User: The target is a phage protein: MIDVRGIANRLITNVNPNINAVLVVNNGYTIDEAGEQIPDYSEHDITVQLQSLSTRDLDHLGVINQQGQFIYAYARGQISALRRTKDKGSDKMKFAAYGEDDVSEWNVTQVIESYPAWVKVLLWRQ

The starting design is a 66-residue minibinder: SMFAKILAEAYEGLRLALENGGNFRYLEKVRKRLEKKYPKYPKEVEEVHALNMEIIMEIGDIRANQ

Predicted complex (target, then binder):
Amino acid sequence: MIDVRGIANRLITNVNPNINAVLVVNNGYTIDEAGEQIPDYSEHDITVQLQSLSTRDLDHLGVINQQGQFIYAYARGQISALRRTKDKGSDKMKFAAYGEDDVSEWNVTQVIESYPAWVKVLLWRQ
Amino acid sequence: SMFAKILAEAYEGLRLALENGGNFRYLEKVRKRLEKKYPKYPKEVEEVHALNMEIIMEIGDIRANQ
Repeated sequence: MIDVRGIANRLITNVNPNINAVLVVNNGYTIDEAGEQIPDYSEHDITVQLQSLSTRDLDHLGVINQQGQFIYAYARGQISALRRTKDKGSDKMKFAAYGEDDVSEWNVTQVIESYPAWVKVLLWRQ
Repeated sequence: SMFAKILAEAYEGLRLALENGGNFRYLEKVRKRLEKKYPKYPKEVEEVHALNMEIIMEIGDIRANQ
């Protein structure tokens, strides 16, 4: 006899949990009275689900030999700035990755796909 | 409807994603195939893809609260 409830529970537990994150948007800078650039950042609450890259993904993106860690994030919430930012290398996301206790900071290197309710981004950290 | 037909044909992608960590690559693969199979129905393909993504995201929310 097939256990439908057991199968459904197993499928739910296979799915990577969504986690709370902060999107840090670089809005450029202002110039103070001394002529120094003062960065202008804003923080936005988002939800992300993290997924690993395959070797094929790394090769296709041209990053297979770069040091550091690459991951995908599928993000929803206050994500409109990701769709409009021209310089993706200046935005960051902060979250505790799966299996990590501490919040870490990840660079948004590119927006892979953009949909009405969510975006897929490539993240990188040292 | 074409939406229902495309939804049924995309089920394999949803099943594979659910069996593999919620990995959206399985939805992306099926979306690409269905875009080629149904070039006259790009809205329906996109709507089915968005629905399957939403299902996985909702399950991810359930996991987050357990």

How does it sit?

Advisor: Every structure and binding outcome here is computed, not measured. The binder's loop residue Gly21 hydrogen-bonds to target Asn14, Asn16 and Gln51. In helix 2, Phe24 rests against target Gln49 and Tyr74. In helix 3, Gly60 pairs its backbone with that of target Asn18, while Ile59 and Arg63 cover target Ile12.

User: Is the interaction likely to be reinforced by p.Arg25Glu/p.Met57Trp?

Advisor: Yes, likely reinforced, and this becomes the working design. In helix 3, Trp57 keeps methionine's contacts with target Asn18 and Arg76 and spreads its broad ring across Thr47, Val48, Gln49 and Tyr74. That plausibly outweighs Glu25 turning a salt bridge with target Asp57 into a like-charge pairing, though neither mutation is tested alone.

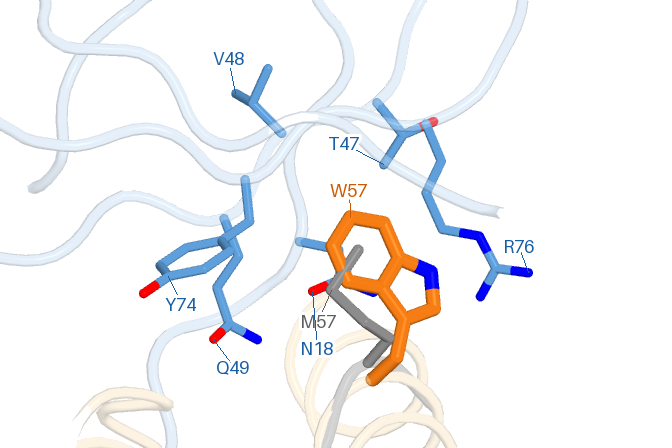
Here p.Met57Trp appears with the old side chain gray, the new one orange, and target residues including Gln49, Tyr74 and Arg76 blue. Throughout, dashed lines are the polar contacts of just the one model drawn; the description keeps to bonds found in a majority of the models.

User: p.Phe24Ser/p.Met53Phe/p.Gly60Ile: keep or toss?

Advisor: Toss; predicted binding worsens sharply, with no reliable placement. Serine removes the ring lying against target Tyr74, phenylalanine adds bulk by target Trp118, and isoleucine may crowd the backbone pairing with target Asn18. Their effects cannot be separated.

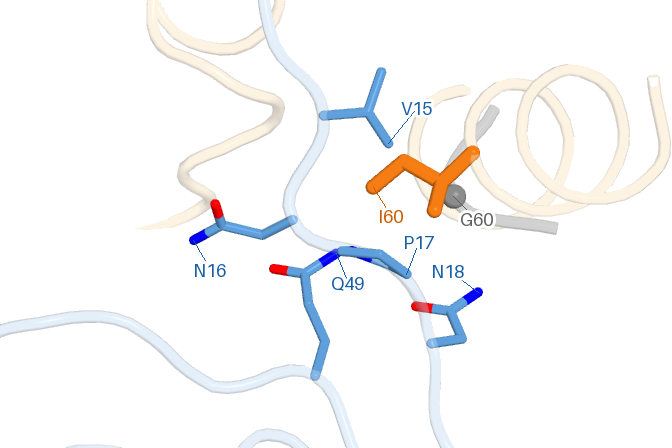
The p.Gly60Ile site beside target Val15 through Asn18 and Gln49.

User: Claim: p.Glu28Leu/p.Gly60Tyr makes a better binder than the working design. Agree or disagree?

Advisor: Disagree; it is predicted to bind far worse, and its position is uncertain. Leucine cannot reproduce Glu28's hydrogen bond from helix 2 to target Tyr74 or its salt bridge to target Lys120, and tyrosine may be too large for glycine's space.

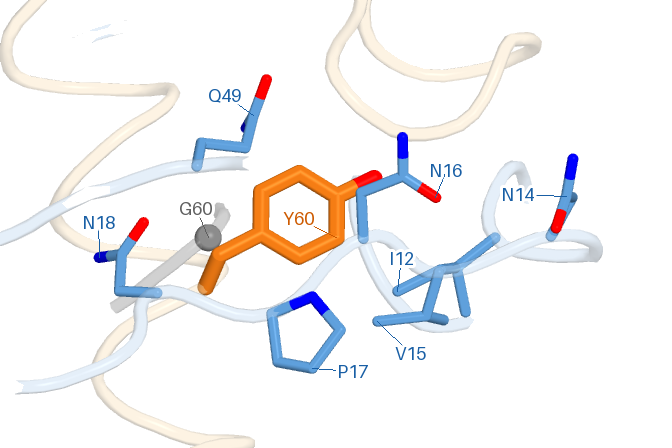
The p.Gly60Tyr site with target Asn14 through Asn18.

User: Were the binder to carry p.Phe24Asn/p.Gly60Glu, how would it fare?

Advisor: Likely far worse than the working design. No convincing complex emerges. Losing aromatic packing on target Tyr74 could be responsible, as could pushing a charge toward the target's Asn18 loop.

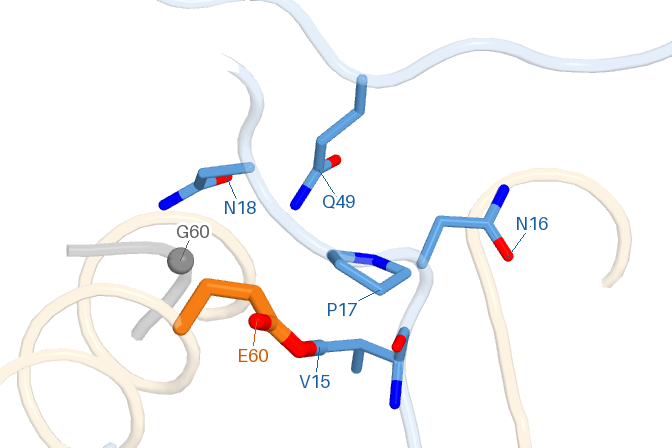
The p.Gly60Glu site near target Asn16, Asn18 and Gln49.

User: State how p.Asn65Gln alters the interaction.

Advisor: The predicted interaction is essentially unaltered, so the working design stays. Neither amide, near the end of helix 3, holds a steady target contact.

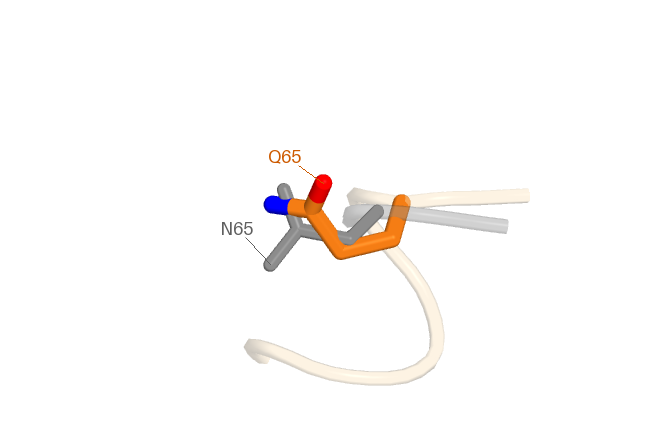
The p.Asn65Gln site, with no target residue close enough to draw.

User: Is p.Phe3Tyr/p.Val45Thr/p.Asn65Gln likely to reinforce binding?

Advisor: Yes, likely so, and all three mutations carry forward. These positions, in helices 1 and 3, make no steady target contact before or after. Elsewhere, binder Leu18 gains a backbone hydrogen bond to target Asn14, while binder Gly21 loses its bonds. The contacts do not explain the gain.

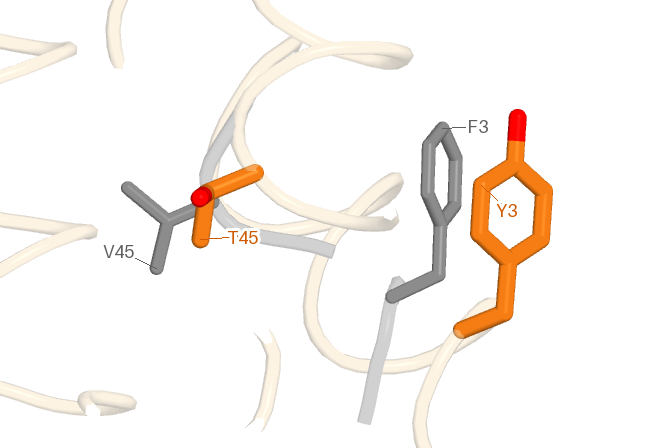
The p.Phe3Tyr/p.Val45Thr sites, with no target residue in drawing range.

User: p.Arg31Ile/p.Glu58Tyr/p.Asp61Tyr: keep or toss, binding-wise?

Advisor: Toss; modelled binding worsens greatly, leaving no dependable pose. In the working design, Arg31 forms a salt bridge with target Glu113 and a hydrogen bond with target Tyr115, Glu58 touches target Val4, and Asp61 bonds to target Asn18. Uncharged, bulky replacements may disrupt any of these.

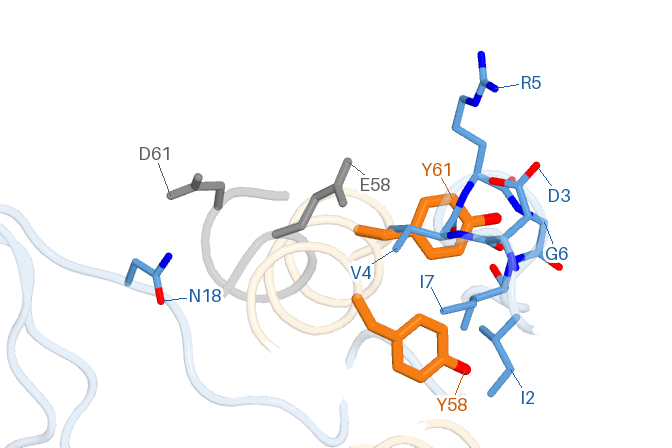
The p.Glu58Tyr/p.Asp61Tyr sites, overlaid on the earlier pose, near target Val4 and Asn18.

User: Claim: the p.Arg15Val candidate binds better. Agree or disagree?

Advisor: Disagree; it is predicted to be about equal and is not retained. This helix 1 position has no lasting target contact with either side chain. Binder Gly21 regains some hydrogen bonds and binder Leu18 loses its own, to little apparent effect.

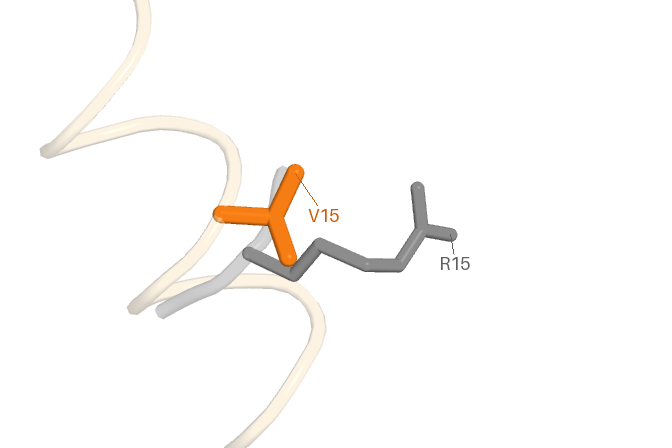
The p.Arg15Val site, with the old binder overlaid on the new pose and no target residue nearby.

User: How would the binder fare carrying p.Phe24Lys?

Advisor: Likely far worse. Phenylalanine lies against target Gln49 and Tyr74, whereas lysine finds no stable partner. The binder shifts, and its Glu28 loses the hydrogen bond to target Tyr74. This lone mutation suggests that the flat, nonpolar ring helps seat helix 2.

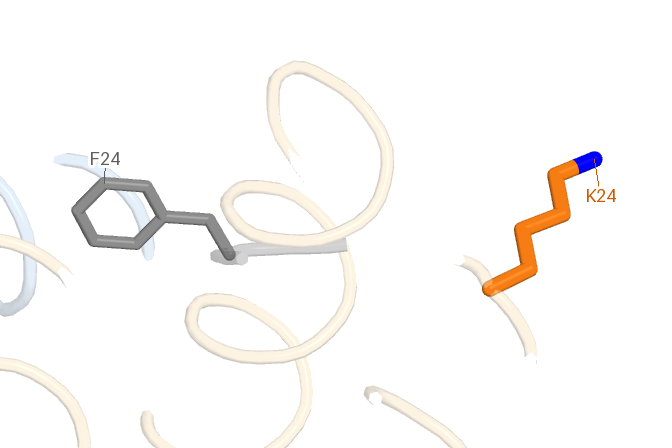
The p.Phe24Lys site, with the old binder overlaid on the new pose and no target residue close enough to draw.

User: State what p.Gly60Asn does to the interaction.

Advisor: The computed interaction is greatly diminished, with no trustworthy placement. Having no side chain probably lets glycine approach the backbone of target Asn18 closely, so even a modest addition is hard to accommodate.

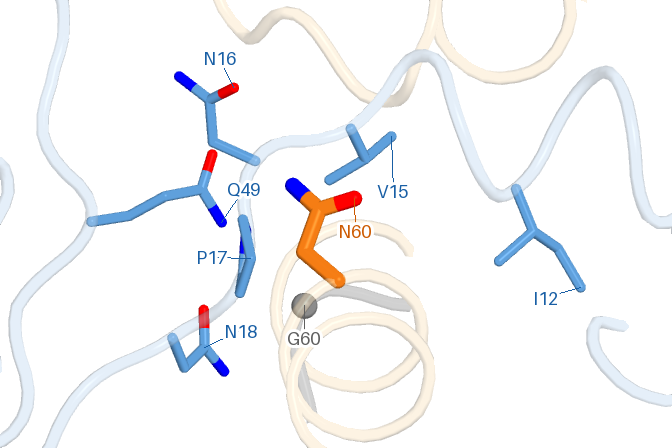
The p.Gly60Asn candidate overlaid on the earlier pose, beside target Val15 through Asn18.

User: Is the interaction likely to be reinforced by p.Ile55Val/p.Gly60Arg?

Advisor: No, likely undermined. Val55 loses isoleucine's contact with target Val4. Arg60 keeps the backbone bond to target Asn18 and adds hydrogen bonds to target Asn16, Pro17 and Tyr98. A flexible side chain can therefore fit, perhaps at a cost, but either mutation could explain the decline.

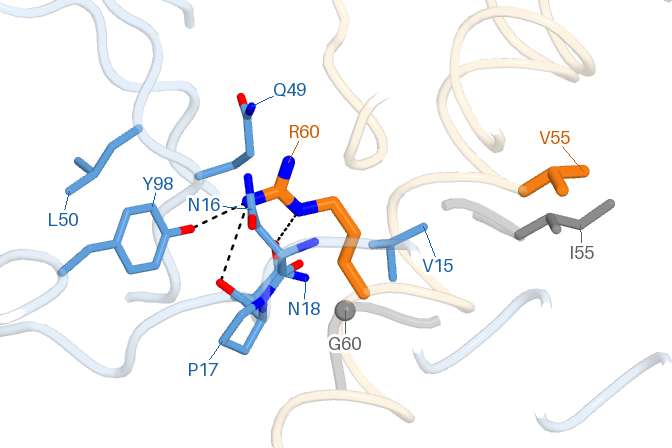
The p.Ile55Val/p.Gly60Arg sites with target Asn16, Pro17, Asn18 and Tyr98.

User: p.His49Phe: keep or toss?

Advisor: Keep; predicted binding improves greatly, making this the working design. In helix 3, histidine only grazes target Trp118, whereas phenylalanine settles against target Tyr115. A less polar ring probably suits this aromatic patch. Binder Gly21 also recovers its hydrogen bonds, although binder Glu28 loses its links to target Tyr74 and Lys120.

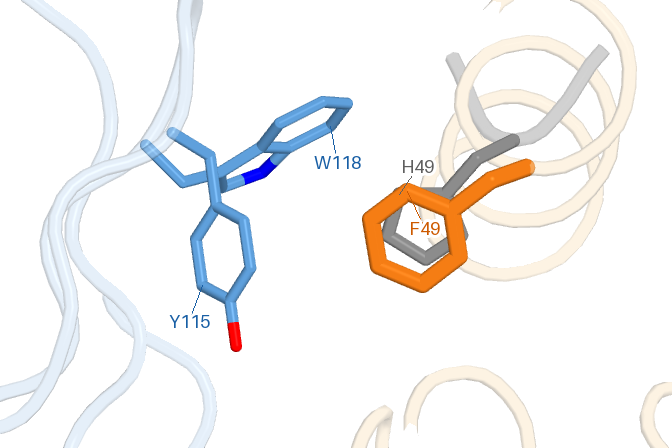
The p.His49Phe site beside target Tyr115 and Trp118.

User: Claim: p.Glu28Ala improves on the working design. Agree or disagree?

Advisor: Disagree; it is expected to bind far worse. Glu28 now leans on and hydrogen-bonds to target Tyr115, which alanine cannot reach. Those contacts seem to matter more than relieving the like-charge pairing with target Glu113.

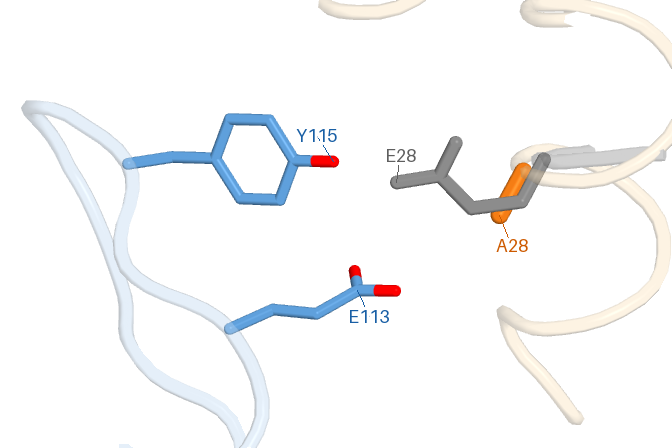
The p.Glu28Ala site beside target Glu113 and Tyr115.

User: Were the binder to carry p.Glu54Asp, how would it compare?

Advisor: Likely far worse. Both acids form a salt bridge from helix 3 to target Arg76, but the shorter aspartate loses contact with target Trp118, as does binder Phe24. Reach appears to matter beyond charge alone.

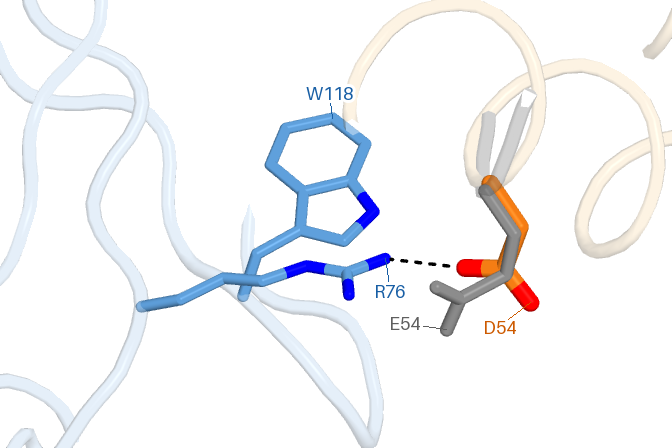
The p.Glu54Asp site with target Arg76 and Trp118.

User: State how p.Ile59Met/p.Arg63Thr alters the interaction.

Advisor: The predicted interaction is greatly diminished. Met59 keeps target Val15 but trades Ile12 for Ala8 and Thr13. Thr63 retains contacts with target Val15 and Pro17 but lacks arginine's packing and hydrogen bonds at target Ile12 and Thr13. Uncovering Ile12 may be costly, though neither mutation is isolated.

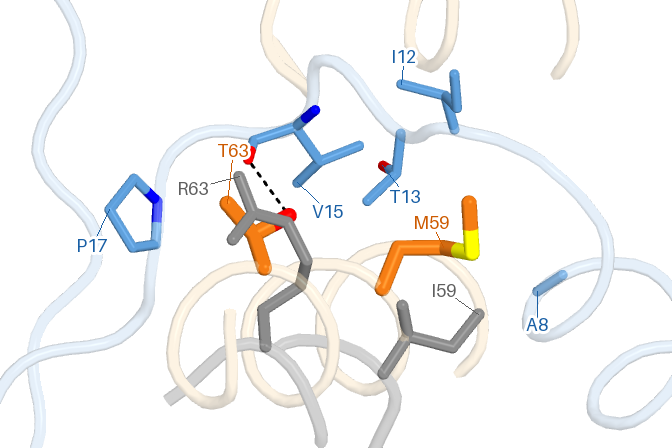
The p.Ile59Met/p.Arg63Thr sites with target Ala8, Ile12, Thr13, Val15 and Pro17.

User: Is p.Met2Ile/p.Glu54Ser likely to reinforce binding?

Advisor: No, it likely undermines it. Position 2, in helix 1, has no steady target contact either way. Ser54 loses both the salt bridge to target Arg76 and the packing against target Trp118, making it the likelier cause. The contacts do not explain why this candidate suffers less than the aspartate one.

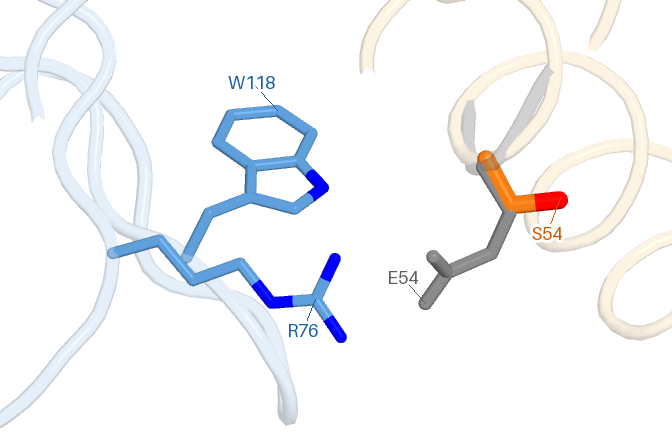
The p.Glu54Ser site with target Arg76 and Trp118.

User: Which design is best overall?

Advisor: The one carrying p.Phe3Tyr/p.Arg25Glu/p.Val45Thr/p.His49Phe/p.Met57Trp/p.Asn65Gln. It is predicted to bind far better than the start, with a confidently modelled interface: SMYAKILAEAYEGLRLALENGGNFEYLEKVRKRLEKKYPKYPKETEEVFALNMEIIWEIGDIRAQQ

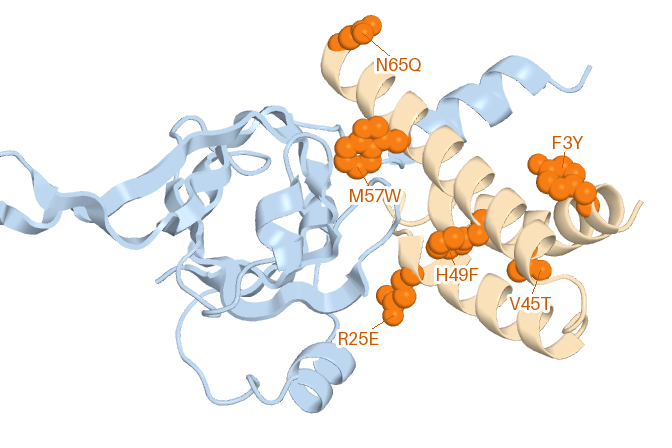
The final complex, with the target pale blue, the binder pale orange and side chains differing from the start as orange spheres.

User: What does this target want from a binder?

Advisor: The predictions favor aromatic rings: binder Phe24 against target Tyr74 and Trp118, Phe49 against target Tyr115, and probably Trp57 across the target's Thr47 to Gln49 strand. They favor glutamate at binder position 28, reaching target Tyr115, and at 54, reaching target Arg76 and Trp118. Along the target's Ile12 to Asn18 stretch, they prefer binder Gly60 for close backbone pairing and, on joint evidence, branched Ile59 with long, hydrogen-bonding Arg63. They disfavor replacing the ring at 24 with a polar or charged group, adding a side chain at 60, and shortening either glutamate.